User: What is the starting design, and how does it sit on its target?

Advisor: It is a helical minibinder against the ribonuclease P protein component from the Bacteroidota/Chlorobiota group.

Target: MSQKLPKSEILRSKKIIQELFQASSSFLYLYPLQIRWISGKAGNSESNTFPQVLFVVPKKKFKKAVLRNLLRRRLKEVYRKNKASFAEKLFQMQYLAIIYIAKEPLSYQEIEKSFCTLLSKETEPKKSE

Starting binder: GEEELREEAKRFYKSFELIETEKQLVNFVDLMAGFSEEEKRANLAYLKKKAADGEVRRKLEKIKREMRRLLRDDPRLSEKSRAFIRLFLELT

Predicted complex (target, then binder):
């Protein structure tokens, strides 16, 4: 029962991040969040691993680094707290970006409601093949 | 409850405001089609109320035109999404 995000789940690859933001990539959004993902390879569907994940707060909308860091921490905590509840869906993803898209700094609770709704009510995620 | 429906309607409306592309519109419809009937009605009632403002009404009418085109021309829409579009067009 670990709520801490392991280093192996931190997405750092610039090439993969660029791919996540291409127009062809899967995405959904519900204010104040957008999620974007790349589906895992279909080698063995019984491989139960969480995606490598990135948390984005755009500098364009939030000029103060302290505020961006605060919001990024809220995104991380929402994800860490809730990831186990959505494991089956998250195991289908290899890479995930969670992006803050509101112009205003919203509370942990508002962010959490959007995240949980996105993971519970979305249509089927796009498969890589 | 009633307060949760109101807060969801605000998120719905804010999400509607962000639609700029056809892919965003399709993803919006696909997500919203999965809400309960009570939630859908509350969301659409809130949007209709916000459309008393002229800028919101203009965007709403643009989105409705795009939704009509999707119903005619996009065979890939799910039946749930088609039903939501029809409800959207009826109630707004």
């Amino acid at each position: 029962m670990s709520q801490k995000l392991p280093k192996s789940e931190i997405l750092r690859s610039k090439k993969i991040i660029q791919e996540l933001f291409q127009a062809s990539s899967s995405f959904l959004y519900l204010y104040p969040l957008q999620i974007r993902w790349i589906s895992g390879k279909a080698g063995n569907s019984e491989s139960n691993t969480f995606p490598q994940v990135l948390f984005v707060v755009p500098k364009k909308k939030f000029k103060k680094a302290v505020l961006r860091n605060l919001l990024r921490r809220r995104l991380k905590e929402v994800y860490r707290k809730n990831k186990a509840s959505f494991a089956e869906k998250l195991f289908q993803m290899q890479y995930l970006a969670i992006i803050y898209i509101a112009k205003e700094p919203l509370s942990y609770q508002e962010i959490e409601k959007s995240f949980c709704t996105l993971l519970s009510k979305e249509t089927e995620p796009k498969k890589s093949e | 409850g009633e307060e949760e429906l109101r807060e969801e309607a605000k998120r719905f409306y804010k999400s509607f405001e962000l639609i700029e592309t056809e892919k965003q519109l399709v993803n919006f419809v696909d997500l919203m089609a999965g809400f309960s009937e009570e939630e859908k009605r509350a969301n659409l009632a809130y949007l209709k109320k916000k459309a008393a403002d002229g800028e919101v009404r203009r965007k709403l009418e643009k989105i409705k035109r795009e939704m009509r085109r999707l119903l005619r021309d996009d065979p890939r829409l799910s039946e749930k999404s088609r039903a939501f579009i029809r409800l959207f067009l009826e109630l707004t």

The binder's first two helices lie against the target's strand around Phe27, Tyr29 and Leu30, and reach a target helix carrying Lys113, Thr117 and Leu118. All structures and outcomes here are model predictions, not measurements, and real binding may differ.

User: What does Glu4→Gln + Leu18→Tyr + Gly34→Asp do to the binder?

Advisor: Predicted affinity falls. Tyr18 keeps leucine's packing on target Tyr29 and Ile101 and adds a hydrogen bond to Gln34. However, binder Glu4 and Glu39 lose their salt bridges to target Lys113 and Lys121, which may outweigh that gain.

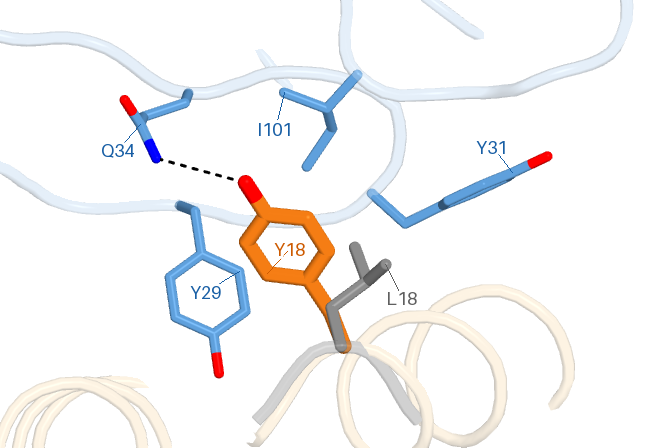
Leu18→Tyr near target Tyr29, Gln34 and Ile101, with the old side chain gray, the new one orange and target residues blue. Each close-up shows one of several predicted models, with close polar atoms joined by dashes; the description keeps to bonds found in a majority of the models.

User: And Ser15→Leu + Asn27→Tyr + Phe35→Gln?

Advisor: This design is far less likely to bind, by the model, and has no reliable pose. It replaces two residues that hydrogen-bond to the target strand's backbone, plus the ring resting on target Thr117 and Lys121. Any of these could matter.

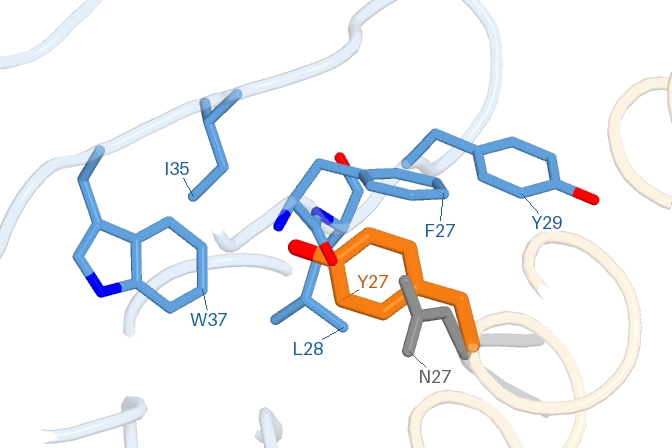
Asn27→Tyr overlaid on the parent's pose, near target Phe27, Leu28 and Tyr29.

User: What about Lys14→Arg + Leu18→Ile + Ile19→Leu?

Advisor: The modelled interaction gets weaker. Arg14 adds a hydrogen bond to target Tyr31 and Leu19 settles against Tyr29, but Ile18 no longer reaches Ile101, perhaps because it branches closer to the backbone. Binder Glu4 also loses its salt bridge.

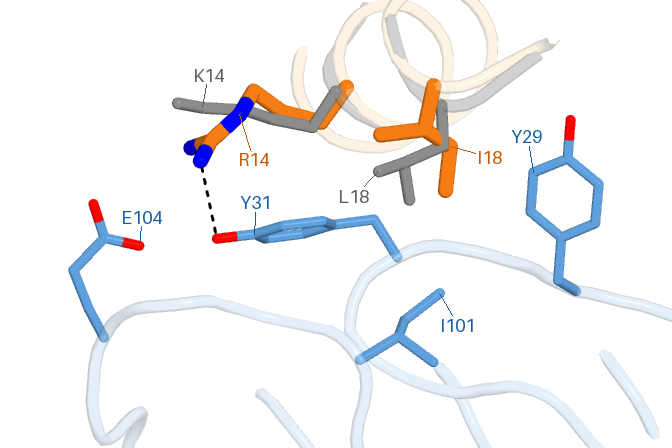
Leu18→Ile and Lys14→Arg near target Tyr29, Tyr31 and Ile101.

User: Glu4→Phe + Leu18→Val + Leu31→Pro?

Advisor: It scores far below the parent, and its placement is uncertain. Binder Leu31 normally packs against target Leu30, Leu118 and Lys121, and proline may disrupt its helix. Val18 is also shorter than leucine, and Phe4 cannot form a salt bridge.

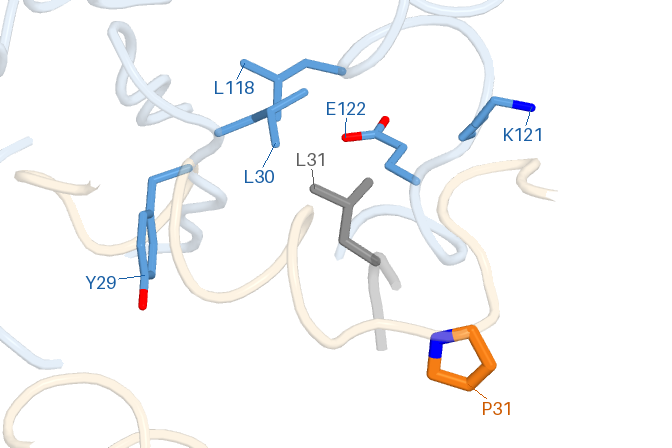
Leu31→Pro superimposed on the parent's pose, near target Leu30, Leu118 and Lys121.

User: How does Glu7→Gln + Lys14→Ile + Phe35→Tyr fare?

Advisor: Predicted affinity drops sharply, with no dependable pose. Binder Glu7 has no stable contact to lose, so the likelier causes are shortening Lys14, which lies against target Tyr31, or adding a hydroxyl to the ring beside target Thr117.

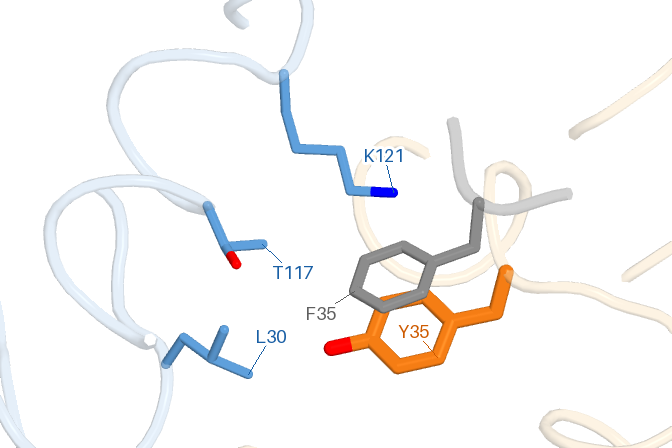
Phe35→Tyr near target Leu30, Thr117 and Lys121.

User: Asn27→Asp + Gly34→Asp + Glu90→Ala?

Advisor: The set is predicted to be strongly deleterious, leaving the pose unresolved. The first design kept a pose with Asp34, and binder Glu90 makes no lasting contact. That suggests Asp27, which puts a charge against target Phe27 and lacks asparagine's hydrogen-bond donor.

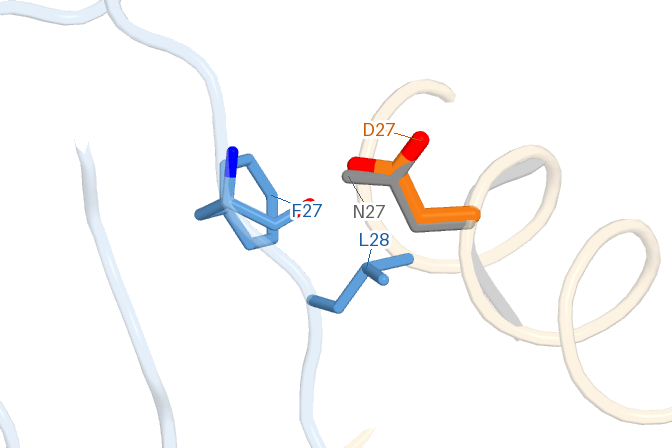
Asn27→Asp placed on the parent's pose, beside target Phe27 and Leu28.

User: What happens with Arg11→Asp + Lys14→Tyr + Phe28→Ile?

Advisor: The modelled interaction gets much weaker, and no clear pose emerges. Binder Arg11 and Phe28 only graze the target in the parent. Reversing the charge at 11, or replacing flexible Lys14 with a ring beside target Tyr31, could be responsible.

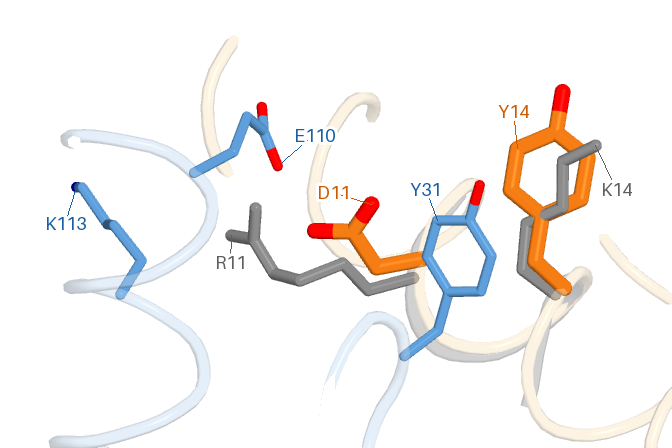
Arg11→Asp and Lys14→Tyr overlaid on the parent's pose, near target Tyr31, Glu110 and Lys113.

User: And Arg11→His + Leu18→Phe + Phe28→Tyr?

Advisor: It ranks far below the parent, without a trustworthy pose. An aromatic residue at binder position 18 has already kept contact with target Tyr29 and Ile101. Positions 11 and 28 may therefore matter more than their light contacts suggest.

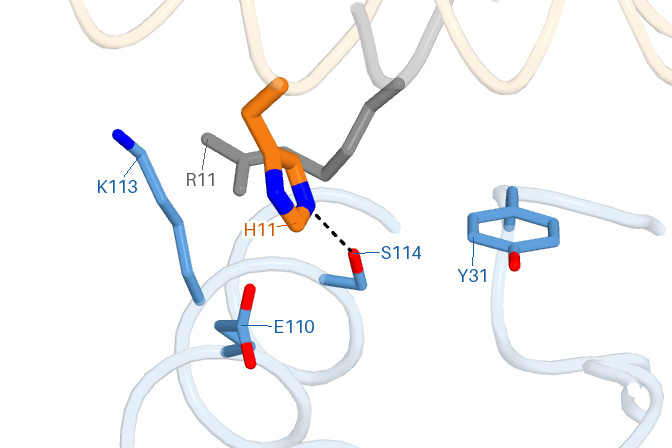
Arg11→His near target Tyr31, Glu110, Lys113 and Ser114.

User: Lys14→Arg + Asn27→Arg + Phe35→Val?

Advisor: Binding is less likely, by the model. Arg14 gains a hydrogen bond to target Tyr31 and a salt bridge to Glu104, while Arg27 keeps the backbone bond to Phe27. But Val35 loses the packing on target Thr117 and Lys121, and binder Glu39 loses its salt bridge, plausibly cancelling those gains.

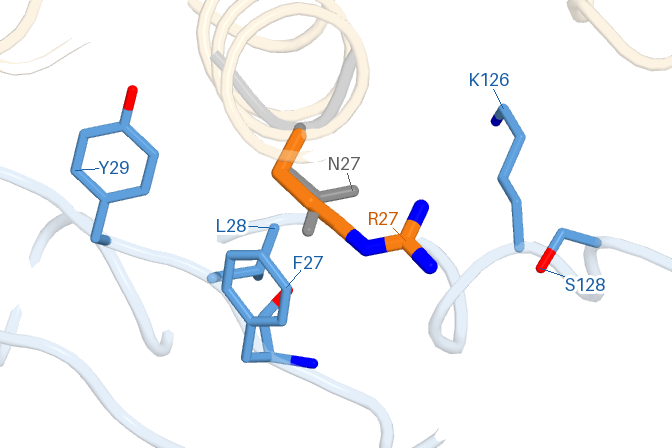
Asn27→Arg near target Phe27, Leu28 and Tyr29.

User: What about Ser15→Thr + Leu18→Tyr + Lys23→Arg?

Advisor: This is predicted to be neutral, so the parent stays. Thr15 keeps the hydrogen bond to target Tyr31's backbone, losing the one to Tyr29 but touching Leu30. Tyr18 preserves leucine's packing, and Arg23, like lysine, bonds to the backbone of target Ala23 and Ser25.

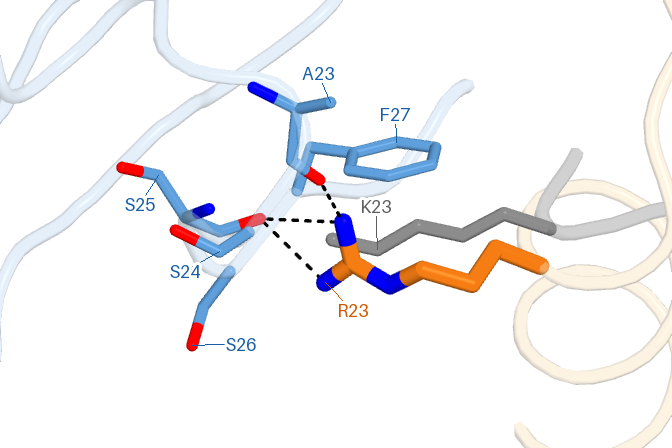
Lys23→Arg beside target Ala23, Ser25 and Phe27.

User: Arg6→Glu + Glu8→Val + Asn27→Ala?

Advisor: Predicted affinity rises, and this design becomes the parent. Ala27 gives up a hydrogen bond but packs on both target Phe27 and Tyr29, suggesting that a small, helix-favoring residue suits this aromatic patch. Binder Glu7 replaces Glu4 in pairing with target Lys113. Positions 6 and 8 make no steady contact, though they could contribute indirectly.

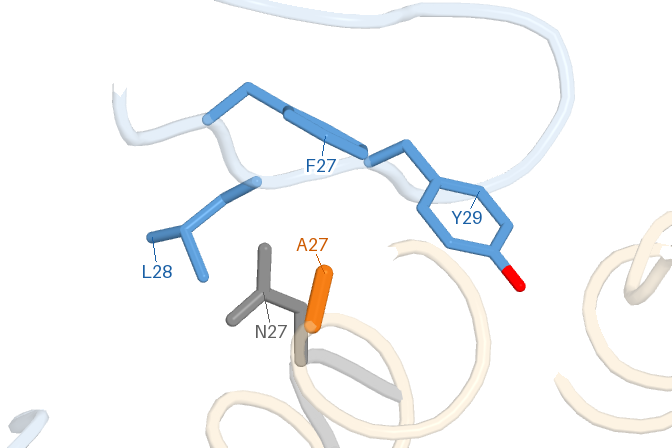
Asn27→Ala against target Phe27, Leu28 and Tyr29.

User: Next, Glu7→Gln + Gln24→Arg + Thr92→Ser?

Advisor: It scores above the parent, and all three edits carry forward. Where the parent's Gln24 touches only target Phe27, Arg24 also lies against Tyr29, and arginine's flat, charged end generally suits aromatic rings. That may offset losing binder Glu7's salt bridge and having binder Lys23 near the similarly charged target Arg36. Ser92 has no lasting contact.

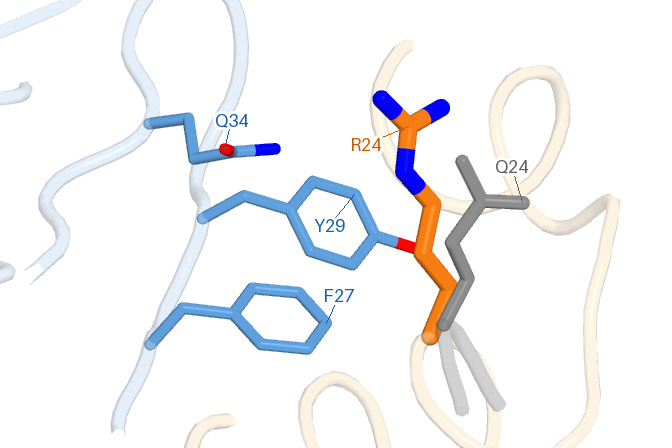
Gln24→Arg near target Phe27, Tyr29 and Gln34.

User: Leu18→Tyr + Arg24→Phe + Leu31→Gln?

Advisor: The model makes binding much less likely and finds no convincing pose. Tyr18 was tolerated earlier, so suspicion falls on removing Arg24 from the target's aromatic patch, or putting polar Gln31 against target Leu30 and Leu118.

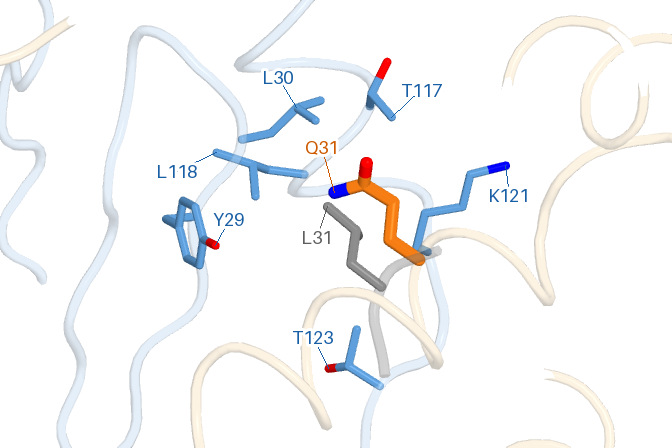
Leu31→Gln superimposed on the parent's pose, near target Leu30, Leu118 and Lys121.

User: How about Arg11→Met + Ser15→Tyr + Pro75→Lys?

Advisor: Predicted affinity falls steeply, and the pose is unreliable. In this parent, Arg11 packs on target Leu30 and Ser114, while Ser15 hydrogen-bonds to Tyr29 and Tyr31. Tyrosine may be too bulky that close to the strand. Binder Pro75 has no regular target contact.

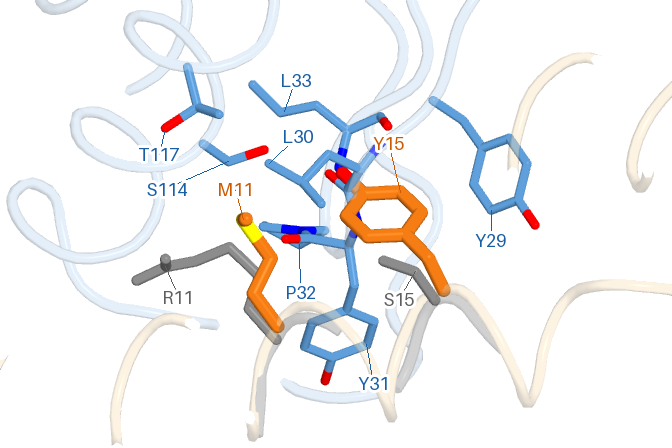
Arg11→Met and Ser15→Tyr overlaid on the parent's pose, near target Tyr29, Leu30, Tyr31 and Ser114.

User: Arg11→Gln + Ser15→Trp + Leu18→Val?

Advisor: These edits are predicted to be highly deleterious, with no settled pose. Trp15 probably crowds the target strand, while Gln11 and Val18 shorten side chains that pack on target Leu30 and Ile101, respectively.

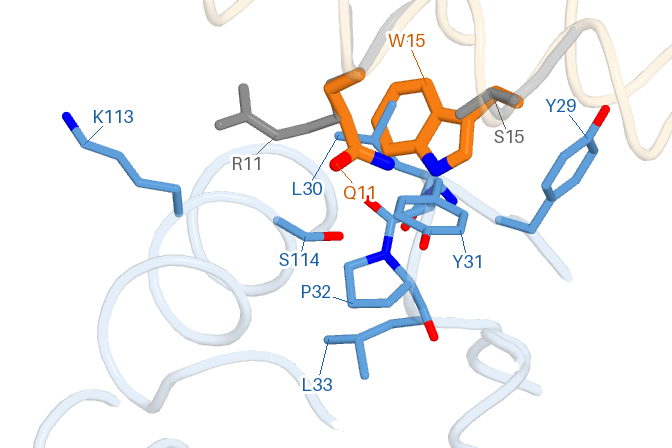
Ser15→Trp and Arg11→Gln placed on the parent's pose, near target Tyr29, Leu30, Tyr31 and Ser114.

User: And Lys14→Arg + Ser15→Pro + Ser78→Thr?

Advisor: The modelled interaction weakens greatly, and the placement is unclear. Earlier designs kept a pose with Arg14, and binder Ser78 only brushes target Lys126. Pro15 is the likeliest cause, since it removes serine's hydroxyl and may bend the helix.

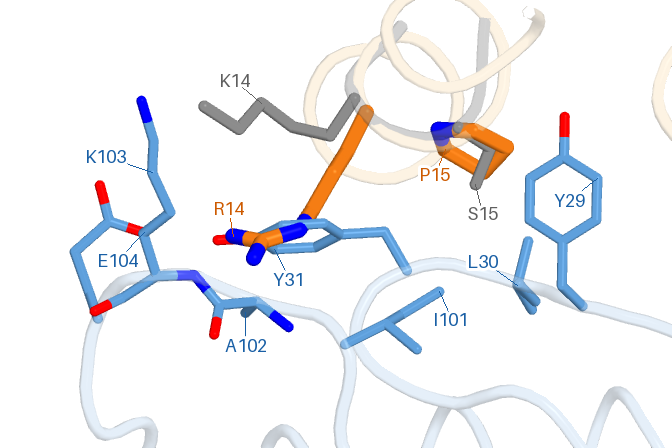
Ser15→Pro and Lys14→Arg overlaid on the parent's pose, near target Tyr29, Leu30 and Tyr31.

User: Which design is best overall?

Advisor: The one with Arg6→Glu + Glu7→Gln + Glu8→Val + Gln24→Arg + Asn27→Ala + Thr92→Ser. It scores far above the start, with a confidently predicted interface.

Final binder: GEEELEQVAKRFYKSFELIETEKRLVAFVDLMAGFSEEEKRANLAYLKKKAADGEVRRKLEKIKREMRRLLRDDPRLSEKSRAFIRLFLELS

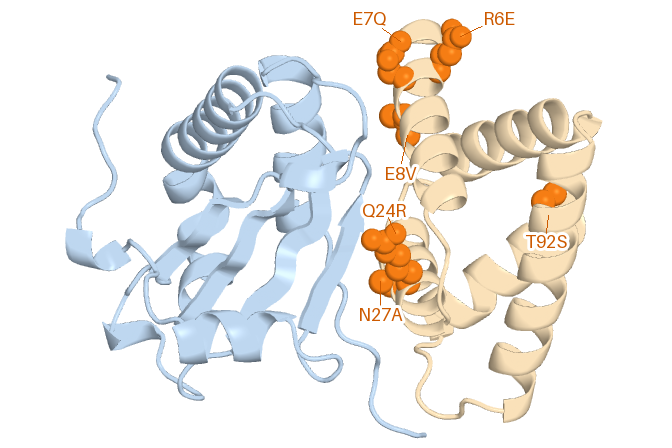
The final complex, with the target pale blue, the binder pale orange and side chains that differ from the start as orange spheres.

User: What does this target want from a binder?

Advisor: The predictions favor covering target Phe27 and Tyr29, with binder Arg24 and a small Ala27, and Leu18 or tyrosine reaching Ile101. Binder position 15 suits a small hydroxyl residue, serine or threonine, that bonds to the strand's backbone. Lysine or arginine at 23 does likewise with the neighboring target loop.

They also favor hydrophobic Leu31 and Phe35 on the binder, facing target Leu118, Thr117 and Lys121, and keeping binder Arg11, Lys14 and Phe28. A salt bridge to target Lys113 appears dispensable.

Designs fare poorly in the model with bulky residues at 15, proline in the contact helices, isoleucine or valine at 18, aspartate or tyrosine at 27, or smaller or more polar residues at 31 and 35. Because the edits always come in groups, each single-position preference remains an inference.